# Shaping a nanobody interface against valyl-tRNA synthetase

The target is a betaproteobacterial sequence listed as valyl-tRNA synthetase, possibly a single domain of it: MTRRAAIILGALLPSLALAHGHPGTIDPASPDAWQYRLCGEMATVAIQALHDRDRGRPMKAYPDNGGPAAAIANAIARRVFEEPQISSPKKAETFGRGYCMERLQKQD

The starting binder is a 122-residue nanobody (VHH): EVQLQASGGGFVQPGGSLRLSCAASGSTSSLDAIGWFRQAPGKEREFVSAIRTGGSGTSYYADSVKGRFTISRDNSKNTVYLQMNSLRAEDTATYYCAPPFMFGGREFVKYWGQGTQVTVSS

Predicted starting complex, target first:
């Protein structure tokens, strides 16, 4: 479970409106869809960091010229390496997504 | 919140040039980047170019426009420009400016504004 599929905005079906506001289901037409897609990538960052830590690999750096998304990704990877209680893919996913959502909300 | 207004579209012959403008109303300090996207009829919206609002102002280009399009920013006017040279028929589209977050070679757009039409034909 090391990859998260990006949610592609679909042009055809409005039935997705019921997913708005739930972290586990995403309405691609909602105003929050961009946050959930980005933070889905950040959950993947956390899972990758967990796998690297547990296998003795170095932490991956995200060198995207200091952009705010790369800063969030690097902070997530560091936290996973520093916090042994983040001990499963589900815990890493929950941490990465939650940290990302919190950081994006503070920027608004 | 920041509003982005695209303008400068028009009709041009192949090989011609246009400059698009994206004027921001309000502070752009909360944005990662300002970028250009386009959508031709019957096609999905695609990335064209973006420029980061902070740091060194890193610029990004889709492969299809590299060498022909140049993105730039004028902070005194709070405006981002897209200089489009050597235009081709396949550049015909509605062009939108929008504020992407750039990560992992992907764009995550917060909101979309109205577009400006670019038509390249004889």
């Amino acid at each position: 479970m090391t990859r998260r599929a990006a949610i592609i905005l679909g042009a055809l079906l409005p039935s997705l409106a019921l997913a708005h506001g739930h972290p586990g289901t995403i309405d691609p037409a909602s105003p929050d869809a961009w946050q959930y897609r980005l933070c889905g990538e950040m959950a993947t960052v956390a899972i990758q960091a967990l796998h690297d830590r547990d296998r003795g690999r170095p932490m991956k750096a995200y060198p995207d010229n200091g952009g705010p998304a790369a800063a969030i990704a690097n902070a997530i990877a560091r936290r996973v390496f520093e916090e042994p209680q983040i001990s499963s893919p589900k815990k890493a996913e929950t941490f990465g997504r939650g940290y990302c959502m919190e950081r994006l909300q503070k920027q608004d | 919140e920041v509003q982005l207004q695209a303008s400068g579209g028009g009709f041009v012959q192949p090989g011609g040039s246009l400059r698009l403008s994206c004027a921001a109303s309000g502070s752009t300090s909360s944005l990662d980047a300002i970028g250009w996207f386009r959508q031709a009829p019957g096609k999905e919206r695609e990335f064209v170019s973006a420029i980061r609002t902070g740091g060194s102002g890193t610029s990004y280009y889709a492969d299809s426009v590299k060498g022909r399009f140049t993105i730039s920013r004028d902070n005194s006017k709070n405006t981002v420009y897209l200089q489009m040279n050597s235009l081709r028929a396949e550049d015909t589209a509605t062009y939108y400016c929008a504020p992407p977050f750039m990560f992992g070679g992907r764009e995550f757009v917060k909101y979309w504004g109205q577009g400006t039409q670019v038509t390249v034909s004889s």

Residues are numbered sequentially along each chain, not by an antibody scheme. All structures and binding changes here are computed predictions, not experimental observations.

The site is a largely helical surface, initially engaged mostly by the binder's CDR3. Binder F101 rests against target W34, L38, P68 and L104, while binder F103 lies among target E41, M42, V45, Y62, A69, A70 and A73. Binder F108 covers target R37, L38 and E41. Salt bridges join binder R106 to target E41 and binder K110 to target D108, and K110 also lies along target W34. From CDR1, binder D32 meets target P68.

Each mutant carries one replacement in the binder and is compared with the running best, initially the starting nanobody.

## CDR1 and the far end of CDR3

For the L31I mutant, predicted affinity falls relative to the running best. L31, in CDR1, has no stable contact with the target, and the mutant cannot be placed on the target reliably. Isoleucine moves the side-chain branch closer to the backbone, which could disturb the loop, but the contacts offer no explanation.

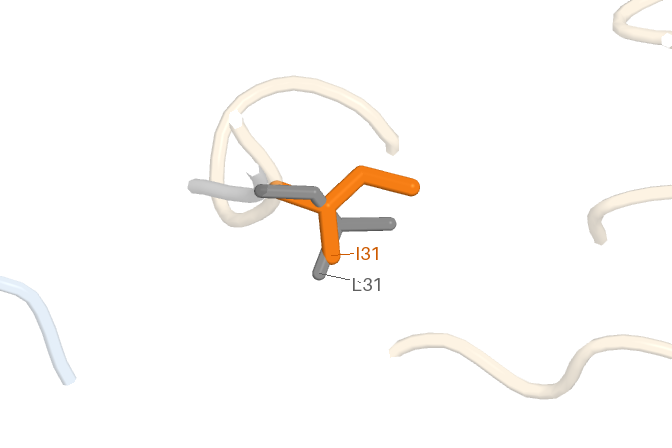
Binder L31I overlaid on the earlier pose, with the old side chain gray and the new one orange; target residues, blue in these close-ups, are too distant to appear. Only one of the repeated predictions is pictured each time, with dashes for its possible hydrogen bonds; a bond that most other predictions lack is treated as absent in the text.

Consider E107L, which tends to worsen modelled binding. This CDR3 glutamate only grazes target R37, and the position of the leucine mutant is uncertain. Losing a negative charge near an arginine may matter, although so marginal a contact is thin evidence.

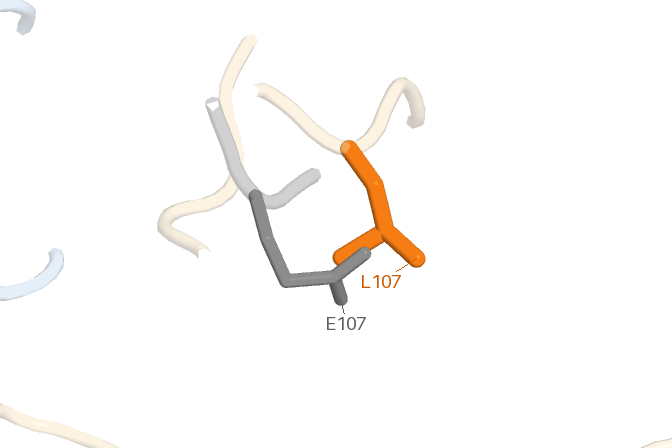
Binder E107L, with no target residue near enough to draw.

For the binder carrying F108M, association is predicted to be disfavored relative to the running best. The CDR3 phenylalanine lays a flat ring across target R37, L38 and E41. Methionine is also hydrophobic, but its flexible chain may cover this surface less well. No dependable pose emerges to check that idea.

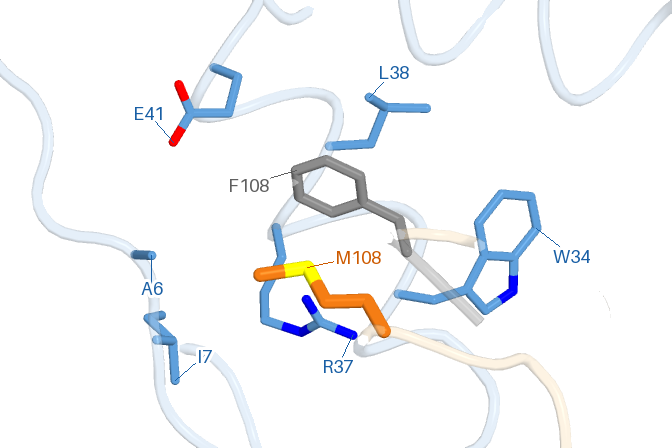
Binder F108M overlaid on the earlier pose, with target A6, I7, W34, R37, L38 and E41.

For the K110S mutant, predicted binding probably deteriorates. This CDR3 lysine does two jobs: its hydrocarbon stem lies against target W34 and its charged tip pairs with target D108. Serine has neither the reach nor the charge, a plausible reason why the mutant finds no convincing placement.

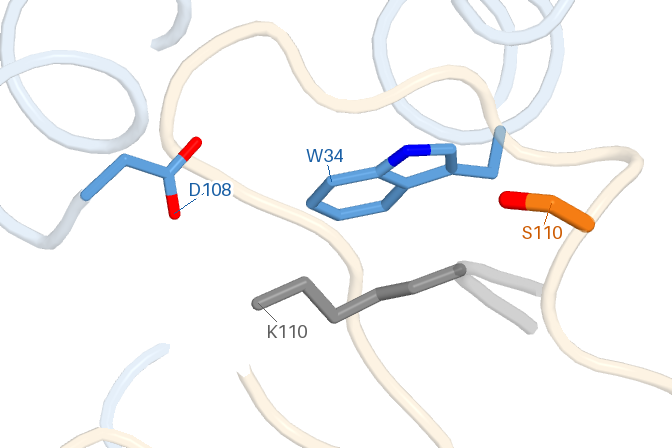
Binder K110S overlaid on the earlier pose, with target W34 and D108.

The F108V replacement reduces computed affinity. Valine is much shorter than the ring that spans target R37, L38 and E41, and the pose is again unresolved. Together with F108M, this suggests that hydrophobicity alone is insufficient here and that a broad, rigid side chain fits better.

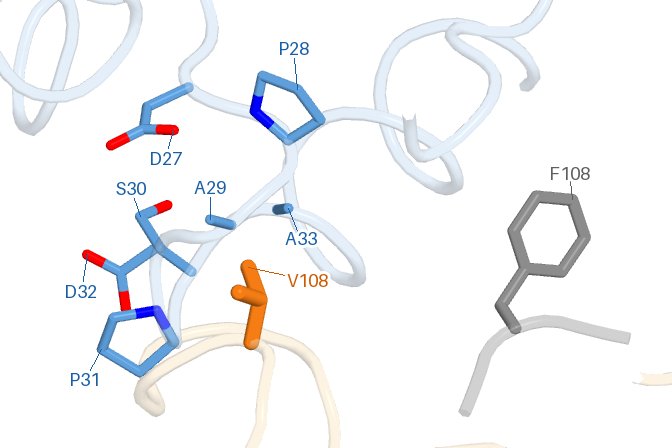
Binder F108V overlaid on the earlier pose, with the target stretch from D27 to A33.

With D32G, the modelled interaction is undermined. Glycine removes the CDR1 side chain that meets target P68 and gives the backbone more freedom. Either effect could contribute, and the mutant's pose is too uncertain to separate them. The starting nanobody remains the running best.

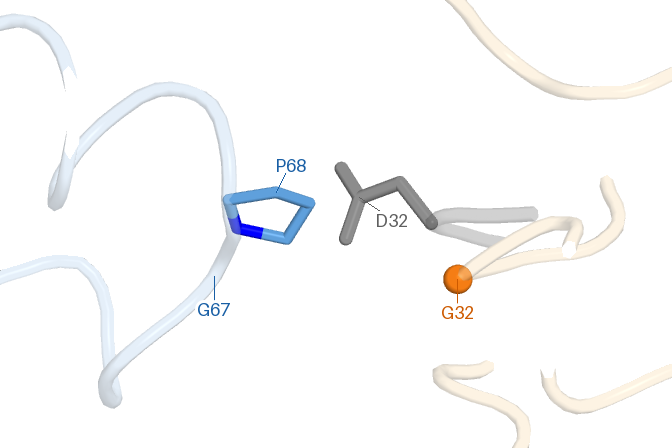
Binder D32G overlaid on the earlier pose, with target G67 and P68.

## Positions 100, 31 and 101

For the P100V mutant, predicted affinity rises sharply. Neither proline nor valine holds a steady contact with the target at this CDR3 position, yet the binder shifts its pose. Replacing proline frees a backbone torsion and restores an amide hydrogen, so the gain may come from the loop shapes now available to its neighbors. P100V is carried forward.

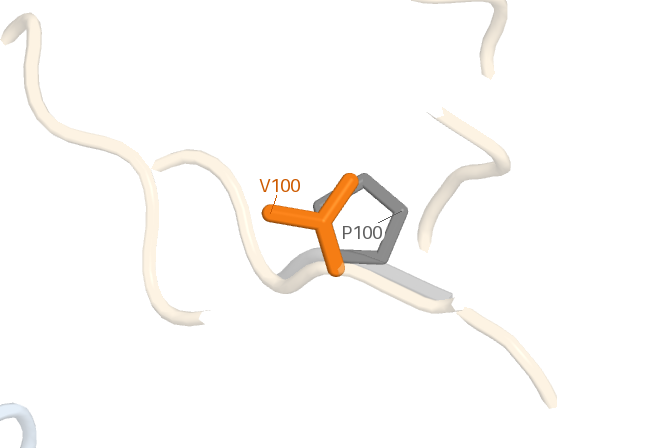
Binder P100V, with no target residue within drawing distance.

Now consider L31I on this background, where it tends to improve computed binding. Leucine has no lasting target contact, whereas isoleucine brushes target P68 in a shifted pose. So light a touch is unlikely to be the whole explanation. The same replacement was unfavorable before P100V, which shows how a CDR1 change can depend on CDR3. L31I joins the running best.

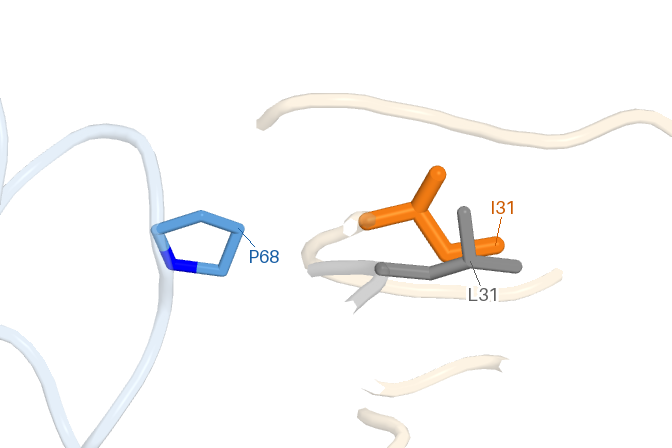
Binder L31I beside target P68, with the previous binder overlaid on the new pose.

For the binder carrying F101I, association is disfavored in the prediction. Isoleucine retains the ring's contacts with target W34, L38 and P68 but misses target L104. As the pose moves, binder F103 picks up target L38, but binder D32 leaves target P68 and the salt bridge from binder K110 to target D108 breaks. The cost may lie in this wider rearrangement.

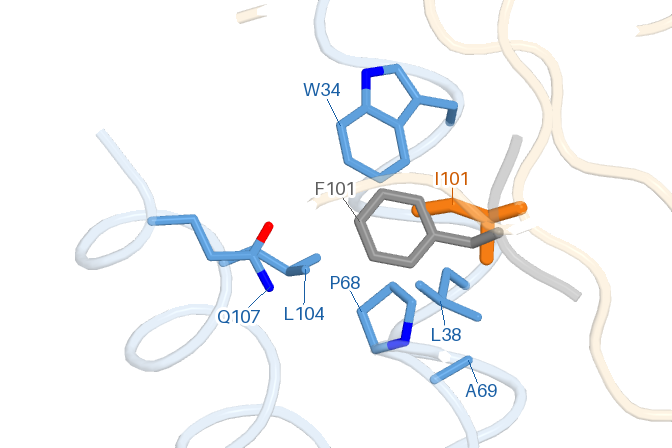
Binder F101I among target W34, L38, P68, A69, L104 and Q107.

For the F101L mutant, predicted binding probably persists about unchanged. Leucine also keeps target W34, L38 and P68 and loses L104, so that loss alone cannot account for the isoleucine result. Although the pose shifts, the surrounding contacts survive, perhaps because leucine, like phenylalanine, branches farther from the backbone. The running best keeps F101.

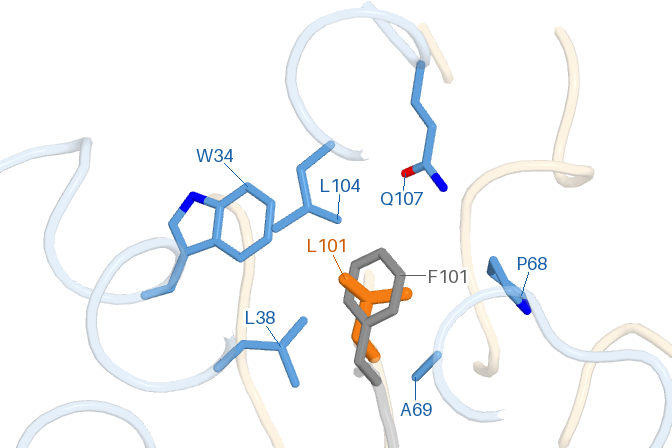
Binder F101L among target W34, L38, P68, A69, L104 and Q107.

## CDR3 and the target's N-terminal region

The E107I replacement enhances predicted affinity. In the running best, the glutamate makes only glancing contact with target I8. Isoleucine, in a shifted pose, settles against G24 in a target loop. A nonpolar side chain is plausibly easier to bury there than a carboxylate, and β-branching favors an extended backbone. The earlier E107L mutant differs in both shape and background, so we cannot say which explains the contrast. E107I is kept.

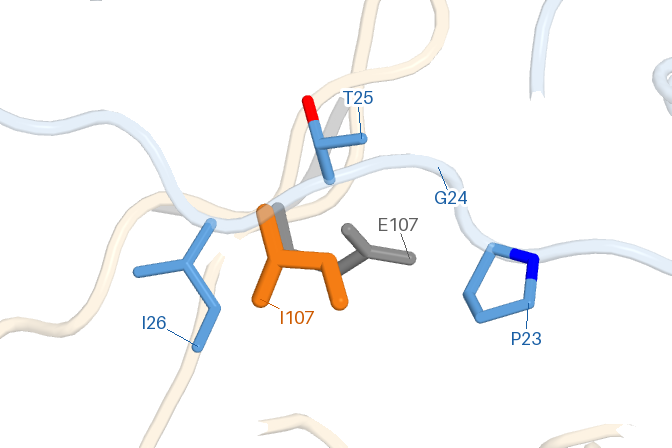
Binder E107I with target P23, G24, T25 and I26, the previous binder overlaid on the new pose.

With R106V, the computed interaction is reinforced. The arginine began in a salt bridge with target E41, but in the running best it sits near the like charge of target R37. Valine removes that likely repulsion and rests against target D27. Binder V109 also gains contact with target S30, while binder F103 gives up target A70. A charged residue evidently has to be judged in its current pose. R106V is carried forward.

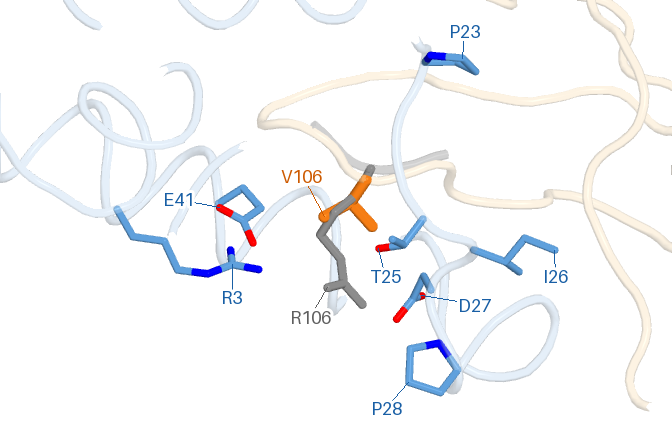
Binder R106V with target R3, P23, T25, I26, D27, P28 and E41.

For the I107F mutant, predicted affinity falls steeply. By now I107 nestles along target P23, G24, T25 and I26, and its backbone hydrogen-bonds to the backbones of target T25 and D27. Phenylalanine ends up merely skimming target N65 and A69 in an altered pose. Binder G105 loses its backbone bond to target T25, framework F47 leaves target P23, and binder S30 leaves target Q107. The ring is probably too bulky to let the two backbones pair.

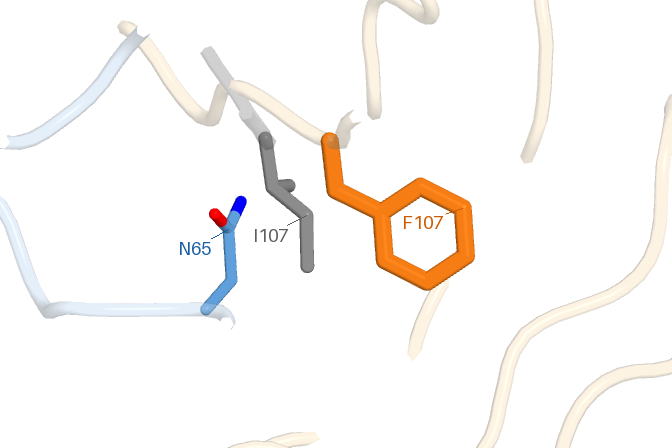
Binder I107F with target N65, the previous binder overlaid on the new pose.

Consider F101L again, which now tends to worsen modelled binding greatly. Locally the change is familiar: target W34, L38 and P68 are retained and L104 is lost. This time, however, the shift in pose separates binder F47, Y60 and M102 from target P23. With E107I and R106V present, the full ring may be needed to hold the binder where it can engage helices and loop together. F101 stays.

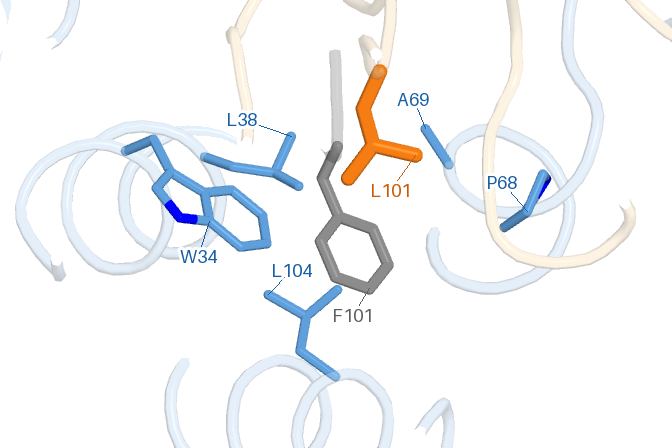
Binder F101L among target W34, L38, P68, A69 and L104.

## CDR2 and CDR1

For the binder carrying R52V, predicted association is strongly disfavored. The CDR2 arginine lies against target N65, whereas valine makes no persistent contact. The pose changes, binder I107 loses target G24 and T25, and binder V109 loses its hydrogen bond with target S30. The long side chain may act as a brace whose effect extends to CDR3.

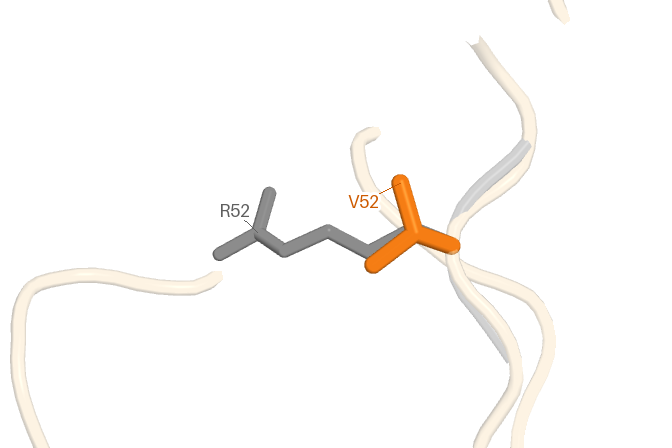
Binder R52V with the previous binder overlaid on the new pose and no target residue near enough to draw.

For the S29I mutant, computed binding probably stays much the same. Serine and isoleucine alike only skirt target P68, so the added hydrophobic bulk in CDR1 appears to find little to bury itself against. The running best retains S29.

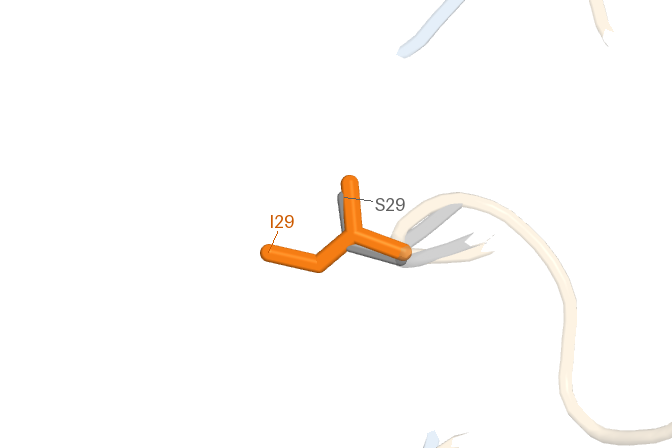
Binder S29I, with no target residue close enough to show.

The S30T replacement is roughly neutral for predicted affinity. Both small hydroxyl-bearing residues contact target Q107 from CDR1, and threonine's extra methyl group seems to add nothing useful. Binder S30 is retained.

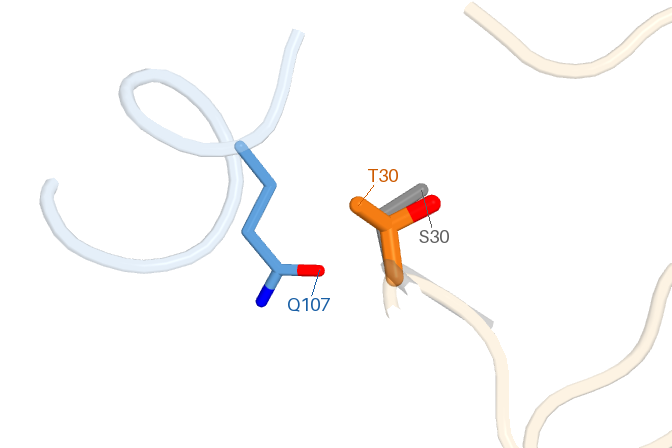
Binder S30T beside target Q107.

With R52L, the modelled interaction is weakened. Leucine preserves the contact with target N65, but the pose moves, binder Y60 and M102 lose target P23, and binder I107 loses target T25. The penalty is smaller than for valine, consistent with reach being useful. Touching N65 is not sufficient, however, and arginine's full length or polar tip may also matter.

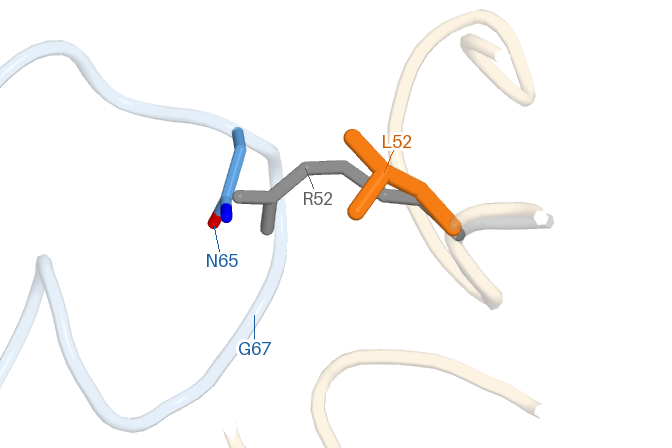
Binder R52L with target N65 and G67.

## The assembled interface

The best design overall combines L31I, P100V, R106V and E107I: EVQLQASGGGFVQPGGSLRLSCAASGSTSSIDAIGWFRQAPGKEREFVSAIRTGGSGTSYYADSVKGRFTISRDNSKNTVYLQMNSLRAEDTATYYCAPVFMFGGVIFVKYWGQGTQVTVSS

Its predicted binding is far better than that of the starting nanobody, and its interface is modelled with confidence.

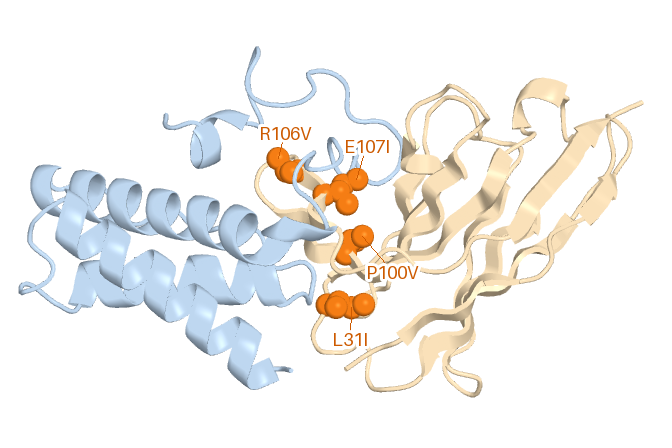
The final complex, with the target pale blue, the binder pale orange and the side chains that differ from the start as orange spheres.

## What the target wants from a binder

On the target's helices, the predictions favor aromatic side chains: binder F101 against W34, L38, P68 and L104, and binder F108 against R37 and L38. Binder F103 occupies the patch around target M42, V45 and Y62, although no replacement tests it. Binder K110 supplies a long, positive side chain for target W34 and D108.

Along the target loop from G21 to D27, they favor compact, β-branched hydrophobic residues at binder positions 106 and 107, with binder G105 and I107 pairing backbone to backbone with the target. Binder M102 and framework residues F37, F47, Y60 and W112 extend the contact around target P23, I26 and P31.

In support, the predictions prefer valine to proline at binder position 100 and, once that valine is present, isoleucine at 31. They also favor keeping binder R52 beside target N65 and binder D32 beside target P68, where it now hydrogen-bonds to the backbone of target A69. Binder positions 29 and 30 tolerate the replacements tried without a clear gain.

The features to avoid are a positive charge at binder position 106 when it faces target R37, an aromatic ring at 107, and smaller side chains at 32, 52, 101, 108 or 110. Because L31I and F101L each change their predicted effect with the background, any of these preferences deserves retesting when the pose moves.